Q: The target is a YkgJ family cysteine cluster protein from Bacillota: MGDLPCKGCKGLCCGPVPISERELRHIKKHIKKMPAKRRDSLKNQQRFLGTCIFFDEANDCCGIHPVRPAICRAFGHHQNLVCFRKPEAASAKTYYPDEKAVGTLSIDFTWKDFG

The starting design is a 94-residue minibinder: NRKIKRFFKRMMKSALKELKKGEGDEEILRHYAAKAIIGYVFGPGYQFASYDYLERLVEEYDSSNKELQKKAISVRKKMNVDEIKELLEELISQ

In silico complex, binder last:
């Protein structure tokens, strides 16, 4: 279902996204369980400003894939969340978040907030 | 939100710097710049919206910056590097 052409894309869709308090807690728990070497490797990558702080440039994937925010899981399949490398995957549906956002990942919450 | 708008302005500055250097993948840099422009002009999350969705917003929403919004959509549709740089210069100087 999420078969978007992400390889070589360098995280163009991985950008600042709203997240709920529940999603923030889940991400914090996930980062805490991460081996320190893996966490430091992910933290220290050089990314374009505005690319999600958790984008794994070395592997062209989300570095927190198991705990991706809902908006990231819905990406590419809604008219307000289009993958411009595969626009035909988007439907006429509009994505609406289920939970109230407490902030924007990669702007309001950065690596300072996750250790 | 002032913090988020400042963040997209920083993205636009970064995009312009990288485009002037000419050392990276231009296609990726053009998409990055367009994302920053749309995010700045429309707000966070809108950088991923379809052109039809953005155009409907411009027509249905009473905004004092409709001409800028139309220009941003046009620049993103064309993806011409010179027009992108020109719009970045304009927005950064504001």

Where do they meet?

A: Mostly on target loops. Binder helix 1 lies against the target's L49, G50 and I107, helix 2 against its L12 and F48, and the following loop along its Q79 to V82. All structures and outcomes here are computed, with no experiment behind them.

Q: The first trial mutates the binder with F7L, S14Y, Q47M and F48R. Any predicted binding penalty?

A: None, and no bonus either. Binder R48 keeps the backbone pairing with target V82 and adds a hydrogen bond to the target's C13 backbone. The smaller L7 loses target P16 and I107, Y14 moves from target L49 to F48, and M47 stays peripheral. Gains and losses may cancel. The start remains the parent, the design that new mutations are made on.

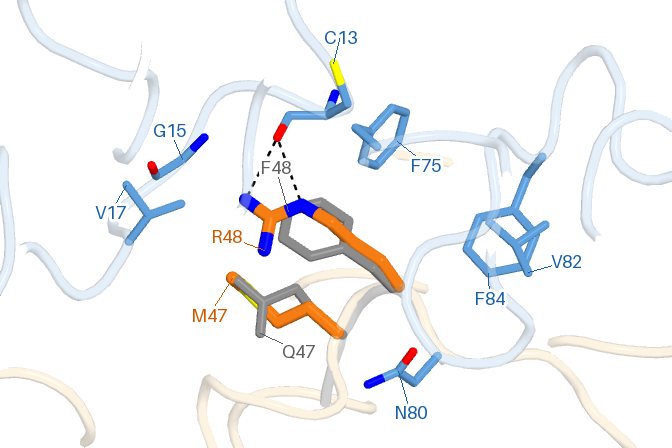
F48R and Q47M, with old side chains gray, new ones orange, and target residues including C13, F75 and V82 blue. These views use one predicted model apiece and draw its polar contacts as dashes; the description keeps to bonds found in a majority of the models.

Q: Do K3Y, I4R, Y32R and Y61S favour binding or disfavour it?

A: Neither, the prediction suggests. Y3 trades a salt bridge with target D108 for a hydrogen bond to the target's I107 backbone, and R4 bonds to target T104. R32 preserves the bond to the target's L49 backbone, so that contact needs no aromatic ring. Position 61 is outside the interface.

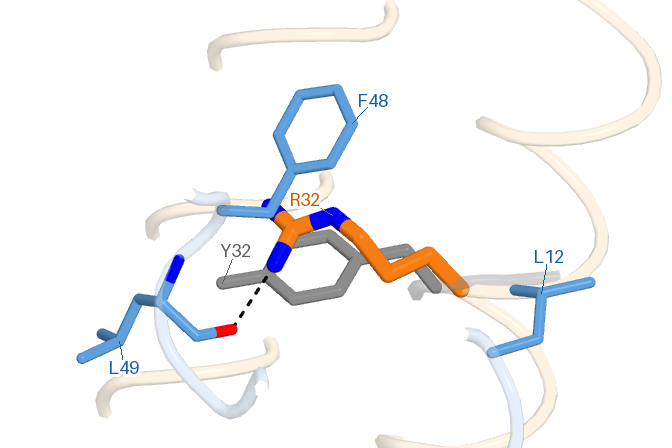
Y32R beside target L12, F48 and L49.

Q: Up, down or flat: predicted binding after I28V, F48R, Y53R and R56K?

A: Flat. R48 now reaches a pocket lined by target V17, I71 and C72. However, the shorter V28 lets go of target L12 and F48, and binder positions 50, 53 and 56 all lose target Q79, perhaps offsetting that reach.

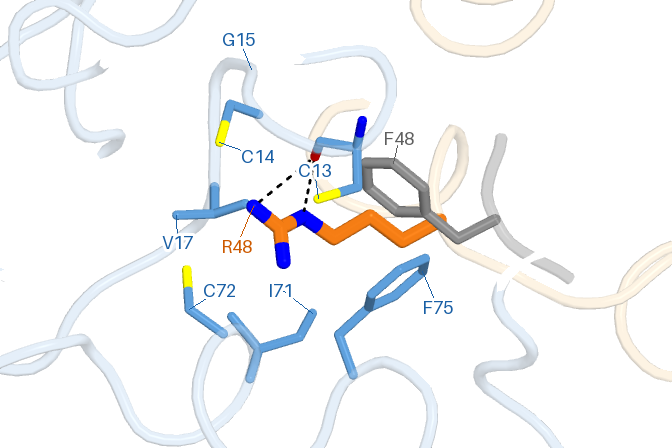
F48R among target C13, V17, I71, C72 and F75.

Q: Is a binding penalty expected from R10E, I28W, L29Y and K35A?

A: No, nor a bonus. W28 and Y29 both lie against target F48, and W28 hydrogen-bonds to the target's C9 backbone, so large rings fit here. Meanwhile A35 cannot make lysine's bond to the target's L12 backbone, and E10 only grazes target L49.

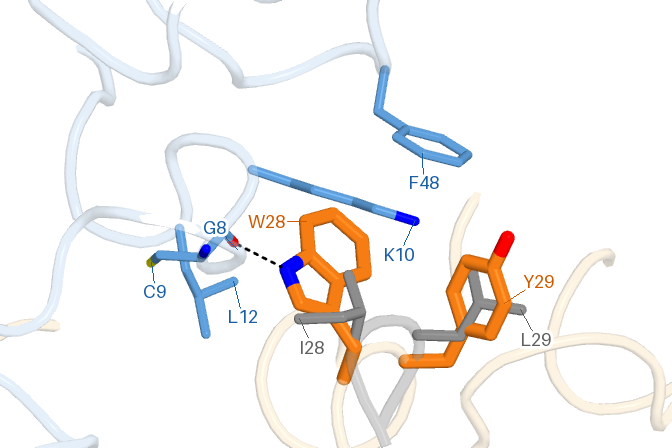
I28W and L29Y with target C9, K10, L12 and F48.

Q: Do M11Y, H31W, S50W and Y51L help modelled binding or hinder it?

A: Neither, it seems. W31 switches from target L12 to F84, and W50 exchanges a backbone bond with target Q79 for contact with V82. Y11 keeps only target G50, and L51 loses target F84. The extra bulk appears merely to redistribute contacts.

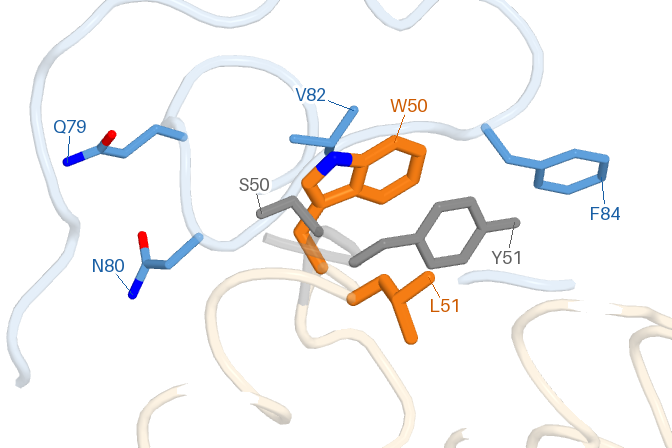
S50W and Y51L near target Q79, V82 and F84.

Q: Which way does predicted binding go after F7V, M11R, S14A and R56K?

A: Down. Binder F7 spans target P16, L49, G50 and I107, whereas valine reaches only I107. Charged R11 largely gives up methionine's hold on target L49 and G50, though A14 still touches L49. Thinner hydrophobic cover is the likely cause, since R56K, which loses target Q79, also appears in an earlier tie.

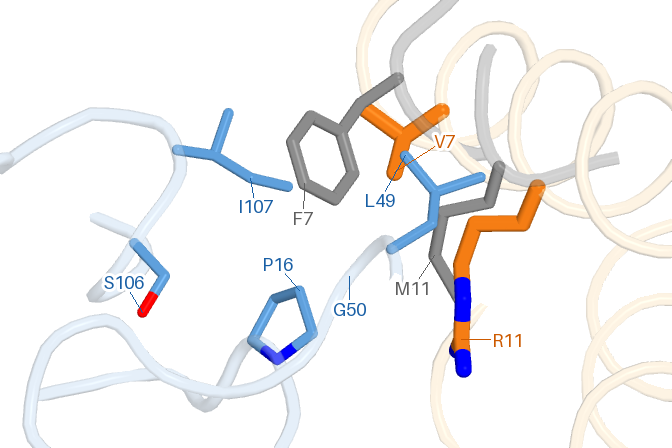
F7V and M11R with target P16, L49, G50 and I107.

Q: Do F7I, Y32T, A49G and R76I carry any computed binding cost?

A: No cost and no gain. I7 retains only target I107, T32 leaves target F48 and L49 for L12, I76 loses target F84, and G49 stays marginal. The contacts don't explain why this is tolerated, but it cautions against blaming the previous drop on position 7 alone.

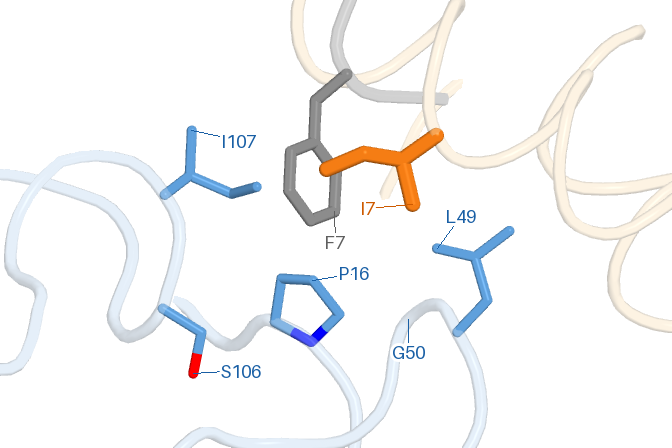
F7I with target P16, L49, G50 and I107.

Q: Are I4S, I28F, G45Y and R56E predicted to favour binding or disfavour it?

A: Neither. F28 covers target K10, L12 and F48, Y45 meets target P18, and binder Q47 gains a hydrogen bond to the target's P16 backbone. Against that, the small S4 hardly reaches target I107, and E56 drops the bond to target Q79.

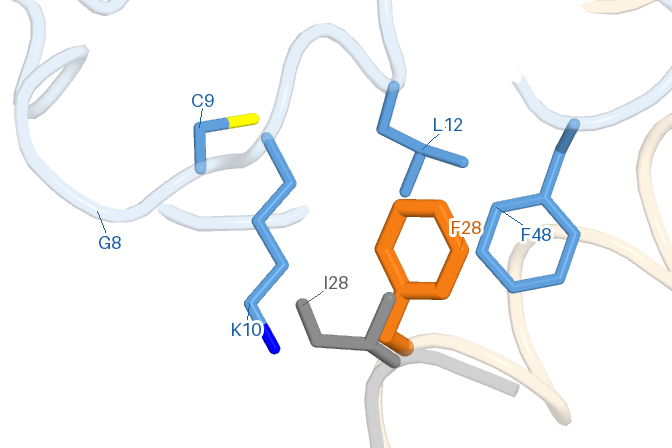
I28F beside target K10, L12 and F48.

Q: With L29R and S50R, is computed binding up, down or flat?

A: Flat, although the binder docks differently. Position 29 loses target F48, position 50 loses its backbone bond with target Q79, and neither arginine finds a stable partner. A tie need not mean the same interface.

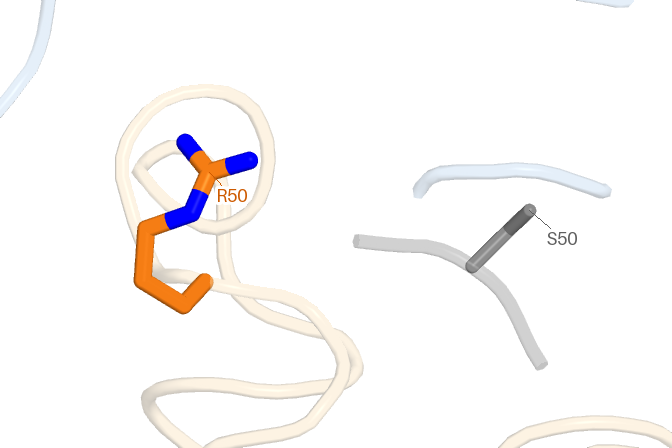
S50R, with the old binder laid onto the new pose.

Q: Any predicted binding penalty from F7P, S14Q, L29Y and K35D?

A: Yes, a penalty, and the binder's placement is too uncertain to read contacts. Proline may disrupt helix 1, and aspartate cannot donate lysine's hydrogen bond to the target's L12 backbone, but neither effect is isolated.

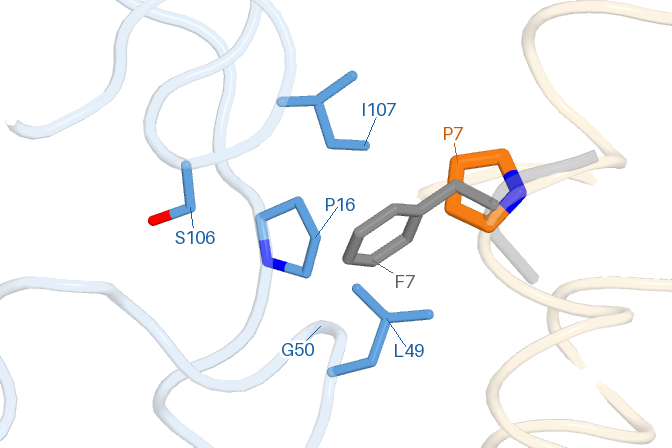
F7P with target P16, L49, G50 and I107.

Q: Do I28Y and G45N favour modelled binding or disfavour it?

A: They favour it, and this becomes the parent. Y28 keeps target L12 and F48 while swapping C9 for K10, and that target lysine gains a salt bridge with binder D25. N45 only skims target P18 and N80, but binder Q47 bonds to the target's P16 backbone. The tie containing I28F has similar contacts without the salt bridge, so the bridge may contribute.

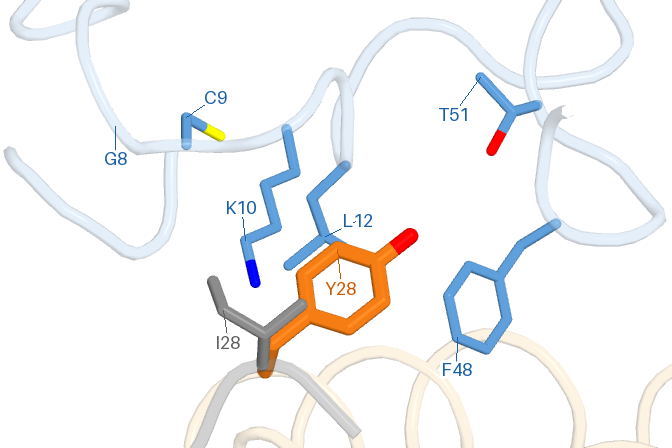
I28Y beside target C9, K10, L12 and F48.

Q: Up, down or flat: expected binding after E18S and N45G on this parent?

A: Down. S18 loses a faint contact with target F48, and with glycine back at 45, binder Q47 loses its bond to target P16. Asparagine might support this loop's shape, though either mutation could be responsible.

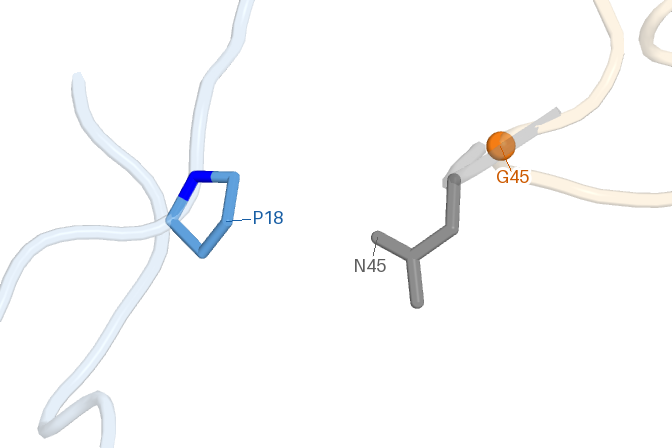
N45G near target P18.

Q: Do R10K, N45G, Y46A and F48K bring any predicted binding penalty?

A: None; it's a large bonus, and all four enter the parent. K48 leaves target L81 and V82 for the pocket of V17, I71, C72 and F75, and hydrogen-bonds to the target's C13 backbone. Lysine plausibly suits it by offering a hydrocarbon stem and a bond-donating tip. G45 now pairs with the target's P16 backbone, so glycine's effect seems to depend on context, and binder F8 gains target P16 and I107. Binder K10 and A46 make little or no contact, though they could act indirectly. No mutation can take sole credit.

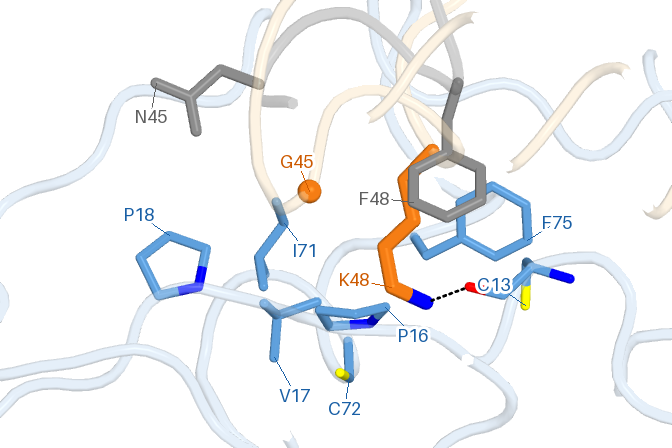
F48K and N45G with target C13, P16, V17, I71, C72 and F75.

Q: Do K3E, M11L, D25Y and Y28T help predicted binding or hinder it?

A: They hinder it greatly, and the binder shifts. E3 and Y25 forfeit the salt bridges to target D108 and K10. T28 loses the ring's contacts with target K10, L12 and F48, while L11 scarcely reaches target L49 and G50. Removing several anchors together probably explains the size of the drop.

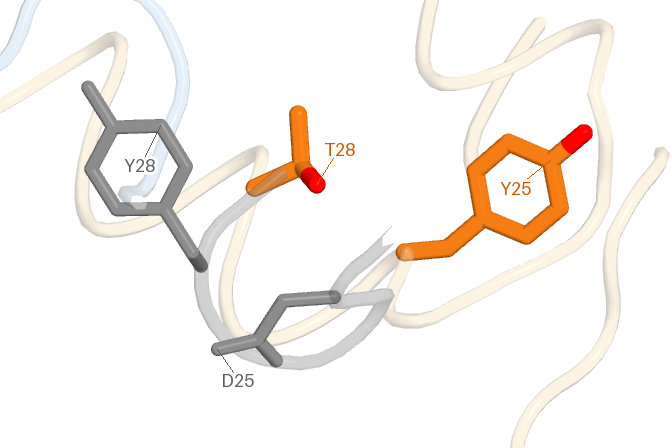
Y28T and D25Y, with the old binder laid onto the new pose.

Q: Where does computed binding go after E18I, K35Y, K48R and A49R?

A: Far down. R48 keeps lysine's pocket contacts, I18 still meets target F48, and R49 gains target L81. The clearest loss is at Y35, which lacks lysine's bonds to the target backbone at G11, L12 and C14. That is only a suspect: K35A appears in an earlier tie, albeit from a parent with just the L12 bond.

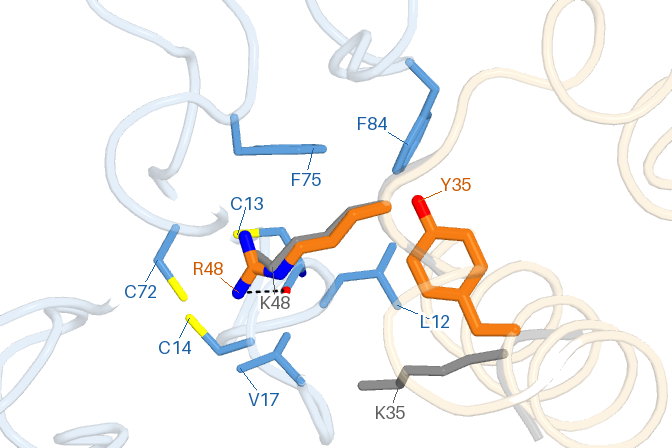
K48R and K35Y with target L12, C13, C14, V17 and F75.

Q: Any modelled binding penalty from E18Q and K48S?

A: Yes, a large one. Serine seems too short for the pocket: it loses target C13, V17, I71 and C72, and the loop resumes its old backbone bonds with target V82 and Q79. Binder F8 loses target P16 and I107. Q18 also releases target F48, so the blame may be shared.

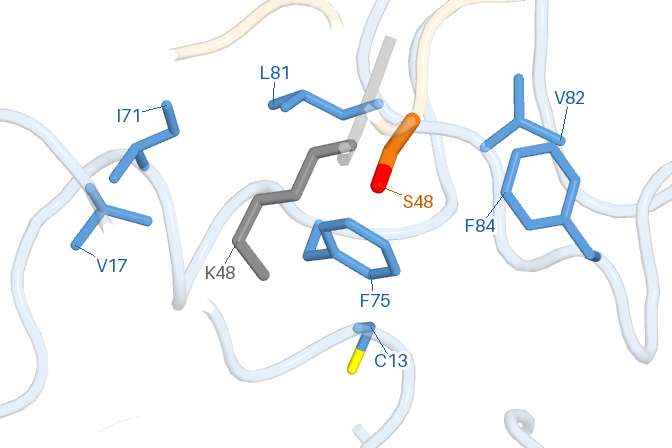
K48S with target C13, V17, F75, L81 and V82.

Q: Which design comes out best overall?

A: The one carrying R10K, I28Y, Y46A and F48K, with position 45 back to glycine. It is predicted to bind far better than the start, with a confidently modelled interface: NRKIKRFFKKMMKSALKELKKGEGDEEYLRHYAAKAIIGYVFGPGAQKASYDYLERLVEEYDSSNKELQKKAISVRKKMNVDEIKELLEELISQ

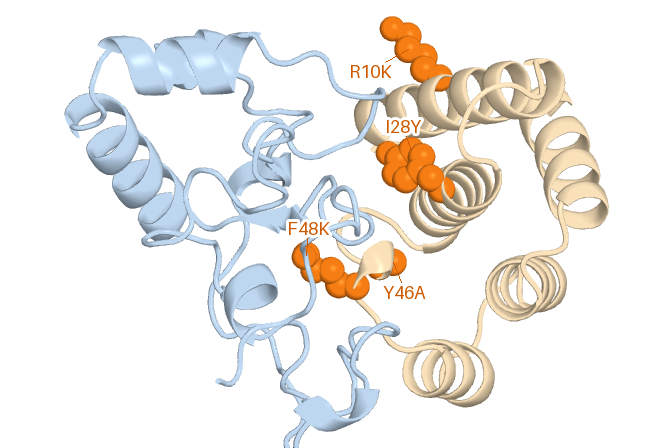
The final complex, target pale blue and binder pale orange, with side chains that differ from the start as orange spheres.

Q: What does this target want from a binder?

A: The predictions favour hydrogen bonds to its loop backbone, flanked by hydrophobic cover, though every trial combines mutations, so individual roles are inferred. They favour lysine at binder 48, reaching target C13 and the pocket beside it, and lysine at 35, bonding to target G11, L12 and C14. Binder G45 and Q47 add bonds to target P16.

Around these, they favour aromatic rings at binder 28 and 32 over target L12, F48 and L49, and large hydrophobic side chains at 7, 8 and 11 over target P16, L49, G50 and I107. Binder K3 and D25 supply opposite charges to target D108 and K10.

They argue against a short side chain at 48, proline in helix 1, losing the bonds from 35 once they form a network, and stripping several hydrophobic or charged anchors at once. Simply adding bulk at 31 and 50 shows no predicted benefit.